Mutating an antibody Fv against a bacterial PTS EIIA domain

The target is a PTS EIIA type-4 domain-containing protein, from a family involved in bacterial sugar uptake. The site covers a helical face from T39 to I53, the nearby H30–F32 strand and following loop, and helical I76 and R79 leading into the S80–G83 loop. The structures and outcomes here are model predictions, untested by experiment.

Target sequence: MTGIVICHKSLAFDLIETASTILGHKEDLHGFSNEKITTEEAVTQIKSLIKTIGDPENVVFMVDLQGGNCWTIAKILTRSHSGYFVLSGVNLPMIFSFLTKKNQLSALDLIHTIEKDAHRGILLEP

Starting Fv: VH: EVKLEESGGGLVQPGGSMKLSCAASGFTFSNYQMDWVRQSPEKGLEWVAEINSSAYSYATNYAESVKGRFTISRDDSRSVVYLQMNNLKPEDTGIYYCTGFALVYWGQGTTLTVSS VL: DIVLTQSPASLAVSLGQRATISCRASESGTPNSPLEINWFQQKAGQPPKFLIYATDLLASGVPARFSGSGSGTDFSLIIHPVEEDDTAVYFCQQDEKKGATFGGGTKLEIK

In silico complex, binder last:
Amino acid sequence: MTGIVICHKSLAFDLIETASTILGHKEDLHGFSNEKITTEEAVTQIKSLIKTIGDPENVVFMVDLQGGNCWTIAKILTRSHSGYFVLSGVNLPMIFSFLTKKNQLSALDLIHTIEKDAHRGILLEP
Amino acid sequence: EVKLEESGGGLVQPGGSMKLSCAASGFTFSNYQMDWVRQSPEKGLEWVAEINSSAYSYATNYAESVKGRFTISRDDSRSVVYLQMNNLKPEDTGIYYCTGFALVYWGQGTTLTVSS
Amino acid sequence: DIVLTQSPASLAVSLGQRATISCRASESGTPNSPLEINWFQQKAGQPPKFLIYATDLLASGVPARFSGSGSGTDFSLIIHPVEEDDTAVYFCQQDEKKGATFGGGTKLEIK
Repeated sequence: MTGIVICHKSLAFDLIETASTILGHKEDLHGFSNEKITTEEAVTQIKSLIKTIGDPENVVFMVDLQGGNCWTIAKILTRSHSGYFVLSGVNLPMIFSFLTKKNQLSALDLIHTIEKDAHRGILLEP
Repeated sequence: EVKLEESGGGLVQPGGSMKLSCAASGFTFSNYQMDWVRQSPEKGLEWVAEINSSAYSYATNYAESVKGRFTISRDDSRSVVYLQMNNLKPEDTGIYYCTGFALVYWGQGTTLTVSS
Repeated sequence: DIVLTQSPASLAVSLGQRATISCRASESGTPNSPLEINWFQQKAGQPPKFLIYATDLLASGVPARFSGSGSGTDFSLIIHPVEEDDTAVYFCQQDEKKGATFGGGTKLEIK
């Protein structure tokens, strides 16, 4: 499974770097920013990225905001590929779950697991 | 505004060499893949080469018709992409376009003529 | 190695009518990863202009009278209604496989 994080500004890169610093790796995880580019520029560039990394059968796009431009870019990329998936509301628990479990689970089990773990990382206390 | 300006084309004898340049502006050049595409009446539009950003180790790919003869390179500090063309053949004749964002933006092109 | 075959090679259409340009690929994608086609417009003396991506999506600034469709190995560019400014050569292109592959072009003329 390959992960592509798409966010506004530098957020995707900061999330990946933070996770990499804590876990010691960022294997199969790539960042992309929509800053100062059009939707078509983003879509064509990410398609080229996917070819460059070896045309993986399964990709999960982790985006910042459901319904936002990053989400739109991801939806365009996934609409014709049954092995591509979109998760919105990306956070560190989601990325940690991806990096620690990507080699242990099937693609479908992985995407459901990382969604659950993202939610489990949001707790109201006390 | 994205701008791509090619230069370096001209007339060259078969077996000769030529280096094309493309000056880019209006975007963060170092983040994105760049390509060369050529056009001739006989073959139409033909992708020639690509070079990726430093994040992907400047990975390159070439059309089979130019492998071993052409070299794509980039200078991120100057926002320039190059195409070094060696052992030129008449079939390399055409207009050479610099492109950005995986063929979304195109320069005006520079004409290469390989003729004895 | 995907070959894109465009038809017709040239097309003459009356102002206000419908133009249909076909692009056929020598290979399809898989059911889980279907082939997608981009379209370019090239006016005389100009570079190609990016027109349609992901088979049916319009690039920024492209008029709604342009549309793309298709699946498998058969794809179409449709212009309706045709305007004087549409006189150009149109190319299909695939970017799913190594490099980029272009069709041979279709010249559109307004009668």

Numbering is sequential along each chain. Antibody residues are marked heavy-chain or light-chain, and unmarked residues are the target's. Each candidate is built on and compared with the incumbent, the best design so far.

1. Consider light-chain L57→W with light-chain E96→S. The CDR-L2 leucine rests against I76 and R79, and the CDR-L3 glutamate forms a salt bridge with K47. Relative to the starting design, predicted affinity is sharply lowered, and both mutations are dropped. The tryptophan keeps only I76, the serine merely grazes K51 and D55, and CDR-L1 loses hydrogen bonds to H81 and S82. Excess bulk or the lost salt bridge could be responsible.

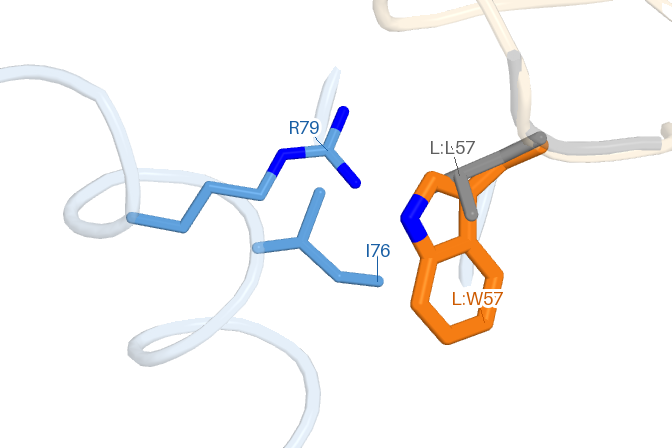
Light-chain L57→W beside I76 and R79, with the old side chain gray, the new one orange and target residues blue. These views use one predicted model apiece and draw its polar contacts as dashes; the text goes by what most predictions agree on, which may be fewer bonds.

2. Light-chain E96→S returns, now with heavy-chain Y58→Q in CDR-H2. The glutamate pairs with K47, while the tyrosine has no lasting target contact. On the matter of this pair, predicted binding improves, and the candidate becomes the incumbent. The glutamine also makes no steady contact and the serine only brushes K51, so contacts do not explain the gain, and neither mutation can be credited alone. This salt bridge seems dispensable, making the tryptophan the likelier problem in candidate 1.

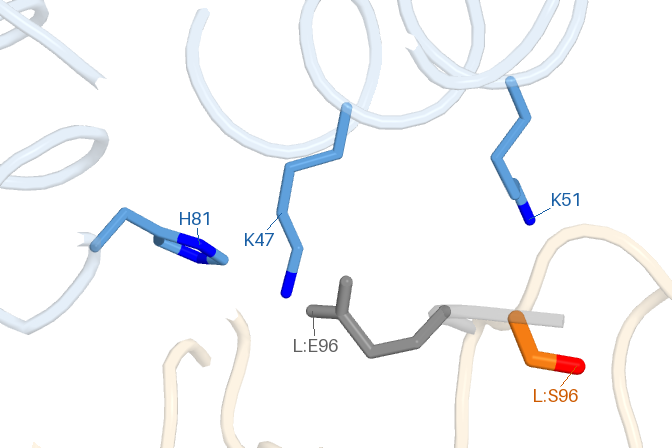
Light-chain E96→S with K47, K51 and H81.

3. Light-chain S33→Y enlarges a CDR-L1 serine that only skims H81 in the incumbent. In this model, the mutation appears to leave the Fv worse at binding the target, and it is discarded. The tyrosine hydrogen-bonds to the backbone of D55, P56 and E57 and lies against them, H81 and Y84. These added contacts do not explain the loss, though accommodating the ring may strain the loop.

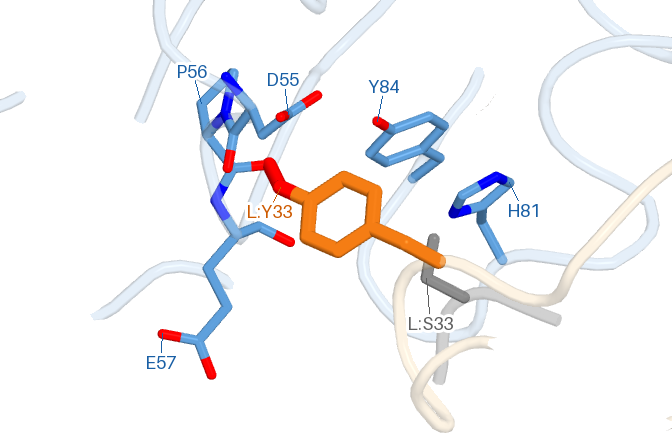
Light-chain S33→Y among D55, P56, E57, H81 and Y84.

4. Heavy-chain Y32→H replaces a CDR-H1 ring that leans on Q45. Introduced into the Fv, it gives a predicted affinity that is essentially conserved, so the incumbent stands. The histidine hydrogen-bonds to Q45, and heavy-chain F101 now touches that residue too. A polar contact apparently substitutes for packing at about equal value.

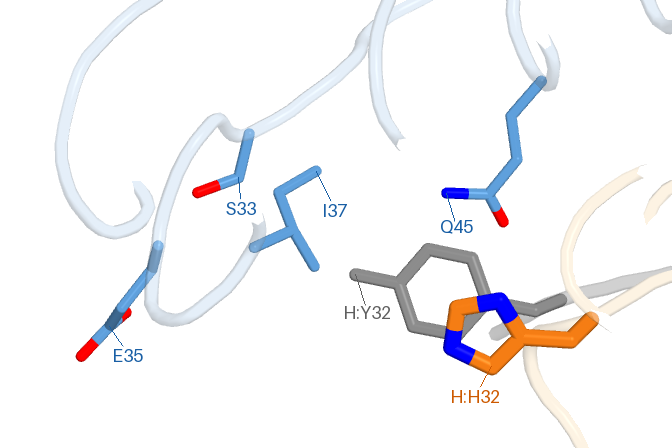
Heavy-chain Y32→H near S33, E35, I37 and Q45.

5. Consider light-chain P31→L, at a CDR-L1 proline that scarcely reaches S80. Computed affinity is neither appreciably raised nor lowered, and the proline stays. The leucine finds no persistent contact, suggesting that this position is peripheral.

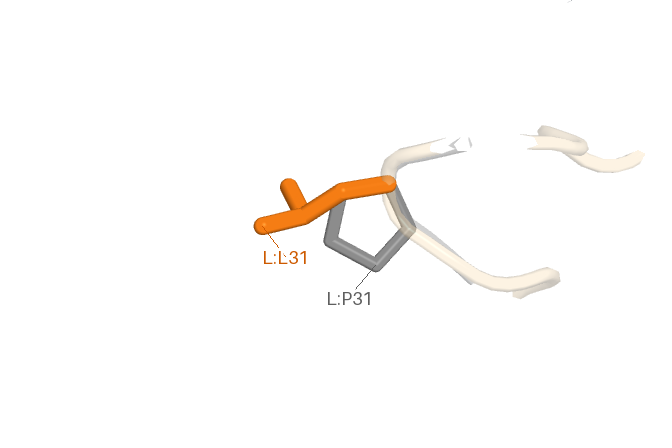
Light-chain P31→L, with no target residue close enough to draw.

6. Heavy-chain V104→I is paired with light-chain S33→R. The CDR-H3 valine sits against E41 and T44, and the serine is in faint contact with H81. Predicted binding suffers, and neither is kept. The isoleucine adds E40 to its contacts, while the arginine forms a salt bridge with D55, hydrogen-bonds to the P56 backbone and lies against H81. The cause is not isolated, but candidate 3 also suggests that bulk at light-chain 33 is costly.

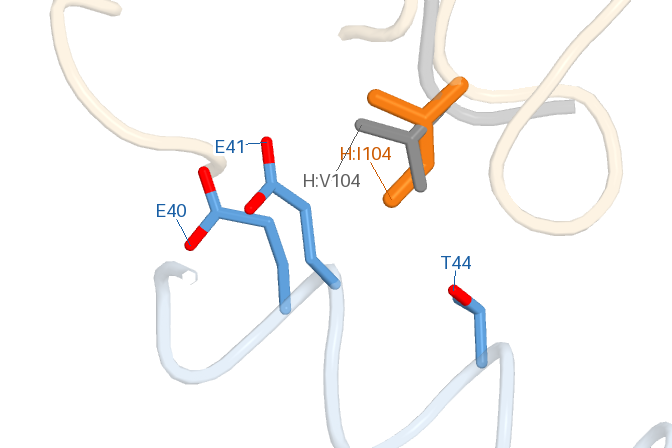
Heavy-chain V104→I with E40, E41 and T44.

7. Heavy-chain N52→Q lengthens a CDR-H2 side chain that hydrogen-bonds to T52. In this model, the Fv appears better at binding the target, and this candidate takes over as incumbent. The glutamine keeps the hydrogen bond and also packs against T52. Its extra methylene probably gives a closer fit while preserving the amide chemistry.

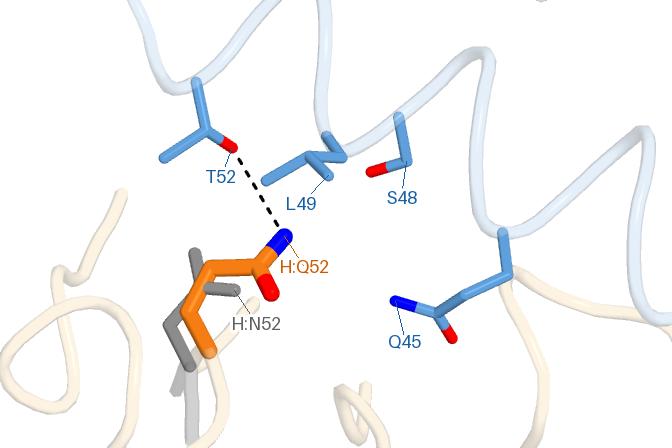
Heavy-chain N52→Q with Q45, S48, L49 and T52.

8. Heavy-chain V104→A and light-chain Y53→V shrink two side chains, the valine contacting E41 and T44 and the framework tyrosine covering E40 and V43. Together they give a predicted affinity that is severely compromised, and the incumbent holds. The alanine hardly reaches E41, and the new valine touches E40 and T44 but not V43. Light-chain F50 loses E40, while light-chain L57 shifts from R79 toward E40. Thinner packing over the helix is a plausible cause, with each mutation's share unknown.

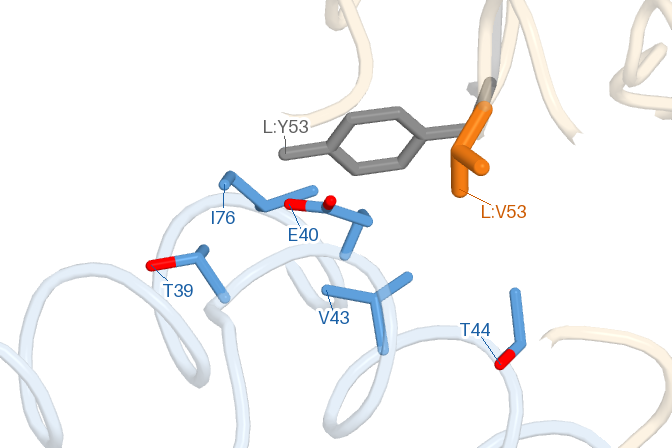
Light-chain Y53→V with T39, E40, V43, T44 and I76.

9. Consider light-chain D56→W, at the CDR-L2 aspartate that forms a salt bridge with R79. Relative to the incumbent, modelled affinity is lowered, so the aspartate remains. The tryptophan lies against R79, while light-chain L57 loses that contact and light-chain Y53 gains T39. Aromatic packing seems a poor substitute for an opposite charge beside this arginine.

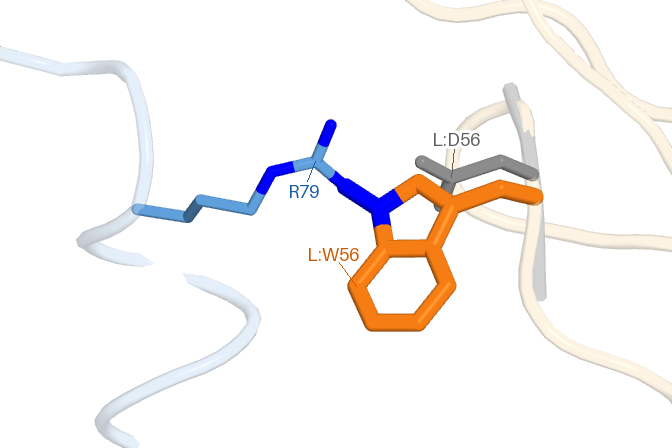
Light-chain D56→W beside R79.

10. Heavy-chain F101→W comes with light-chain Y53→M. The CDR-H3 phenylalanine nestles against I37 and E41 and makes a backbone hydrogen bond to T44, while the tyrosine covers E40 and V43. Predicted binding suffers greatly, and the pair is rejected. The model cannot place this Fv reliably, so no new contacts can be read. An oversized ring, the loss of the tyrosine, or both may disturb the fit.

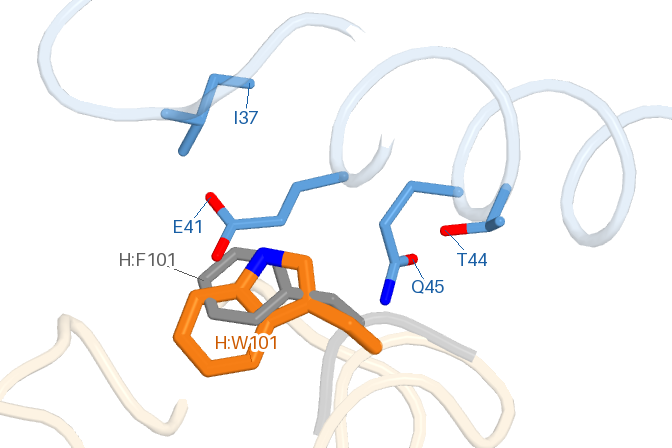
Heavy-chain F101→W with I37, E41, T44 and Q45.

11. Heavy-chain F101→P alters the same phenylalanine, alongside light-chain A59→L at a CDR-L2 alanine touching E40. In this model, the Fv appears far worse at binding, and neither mutation is retained. The leucine still meets E40, but the proline keeps only E41, losing I37 and the T44 bond. Heavy-chain Y32 and Y56 gain hydrogen bonds to the target backbone, while contacts with T44, I53 and S82 disappear elsewhere. This suggests a shifted interface, although either mutation could drive it.

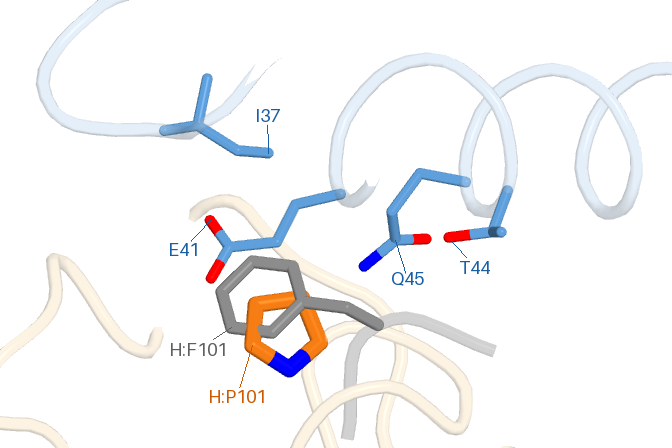
Heavy-chain F101→P with I37, E41, T44 and Q45.

12. Light-chain P34→E replaces a CDR-L1 proline resting on S80. Introduced into the Fv, it gives a predicted affinity that is improved, making this the new incumbent. The glutamate forms a backbone-to-backbone hydrogen bond with S80, and light-chain E36 gains a salt bridge with R79. Proline lacks a backbone NH and restricts loop shape, so its removal may matter more than the added charge.

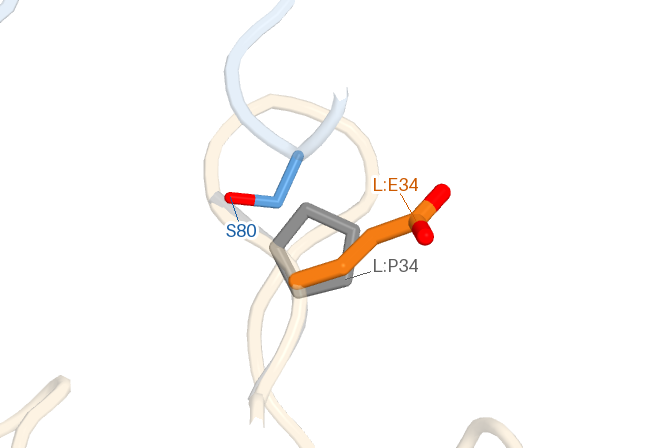
Light-chain P34→E beside S80.

13. Consider heavy-chain Y56→V, at a CDR-H2 tyrosine spanning H30, L49 and I53. Predicted affinity is about the same, and the tyrosine stays. The valine holds only L49, heavy-chain Q52 gains a hydrogen bond to S48, and heavy-chain Y105 loses one to E41. A modest hydrophobic contact may suffice here.

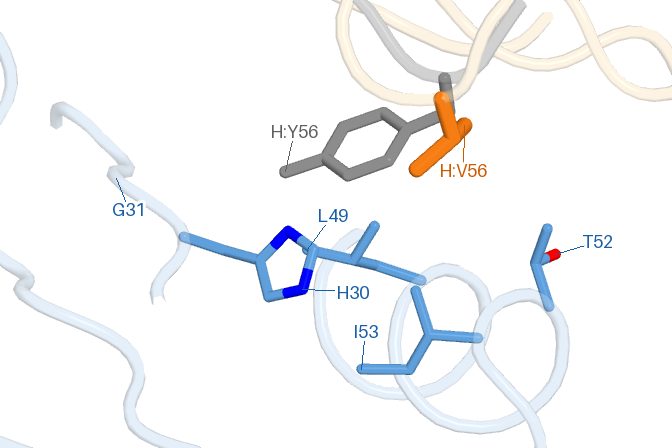
Heavy-chain Y56→V with H30, G31, L49, T52 and I53.

14. Light-chain S33→T adds a methyl group to the serine, which now hydrogen-bonds to H81. Computed binding is essentially unaffected, and the incumbent is unchanged. The threonine keeps the bond and packs against H81; light-chain E34 gains packing with S80 as light-chain L57 loses R79. A small hydroxyl side chain seems to fit where tyrosine did not help.

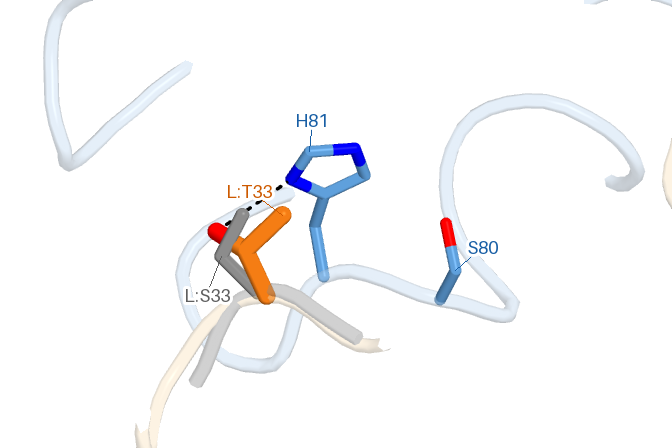
Light-chain S33→T with S80 and H81.

15. Heavy-chain V104→E accompanies light-chain L57→T. The valine contacts E41 and T44, and the leucine I76 and R79. In this model, the Fv appears much worse at binding, and both are discarded. The glutamate brings negative charge close to E40 and E41, and the threonine barely reaches the leucine's partners. Heavy-chain Q33 loses its backbone bond to Q45, though some packing is gained elsewhere. Repulsion and weakened hydrophobic contact may both contribute.

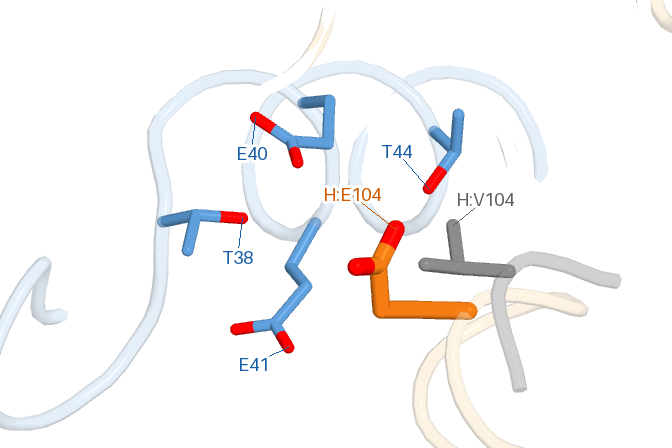
Heavy-chain V104→E with T38, E40, E41 and T44.

The best design is candidate 12, carrying heavy-chain N52→Q and Y58→Q with light-chain P34→E and E96→S. It is predicted to bind far better than the start, with a confidently modelled interface.

Final Fv: VH: EVKLEESGGGLVQPGGSMKLSCAASGFTFSNYQMDWVRQSPEKGLEWVAEIQSSAYSQATNYAESVKGRFTISRDDSRSVVYLQMNNLKPEDTGIYYCTGFALVYWGQGTTLTVSS VL: DIVLTQSPASLAVSLGQRATISCRASESGTPNSELEINWFQQKAGQPPKFLIYATDLLASGVPARFSGSGSGTDFSLIIHPVEEDDTAVYFCQQDSKKGATFGGGTKLEIK

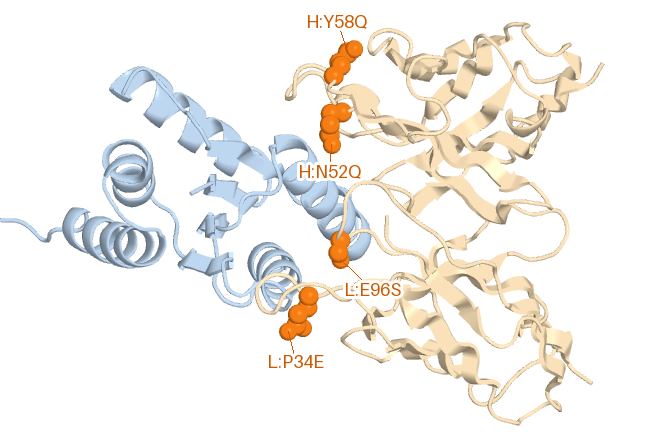
The final complex, with the target pale blue, the Fv pale orange and side chains that differ from the start as orange spheres.

The predictions favor close, mostly nonpolar cover over I37, E40, E41, V43 and T44, supplied by heavy-chain F101 and V104 and light-chain Y53, with light-chain L57 against I76. Every candidate altering these positions fares worse, although each carries two mutations. The basic patch appears to want acids: light-chain D56 for R79, light-chain D95 for K47, and light-chain E36 for both. The S80–S82 loop suits backbone hydrogen bonding, with glutamate preferred to proline at light-chain 34 and serine or threonine at light-chain 33. Opposite T52, glutamine is favored at heavy-chain 52. Heavy-chain 32 and 56 and light-chain 31 tolerate the replacements tried. The predictions argue against bulk at light-chain 33, removing the acid at light-chain 56 and, less certainly, resizing the side chains that cover the helix or placing negative charge beside E40 and E41.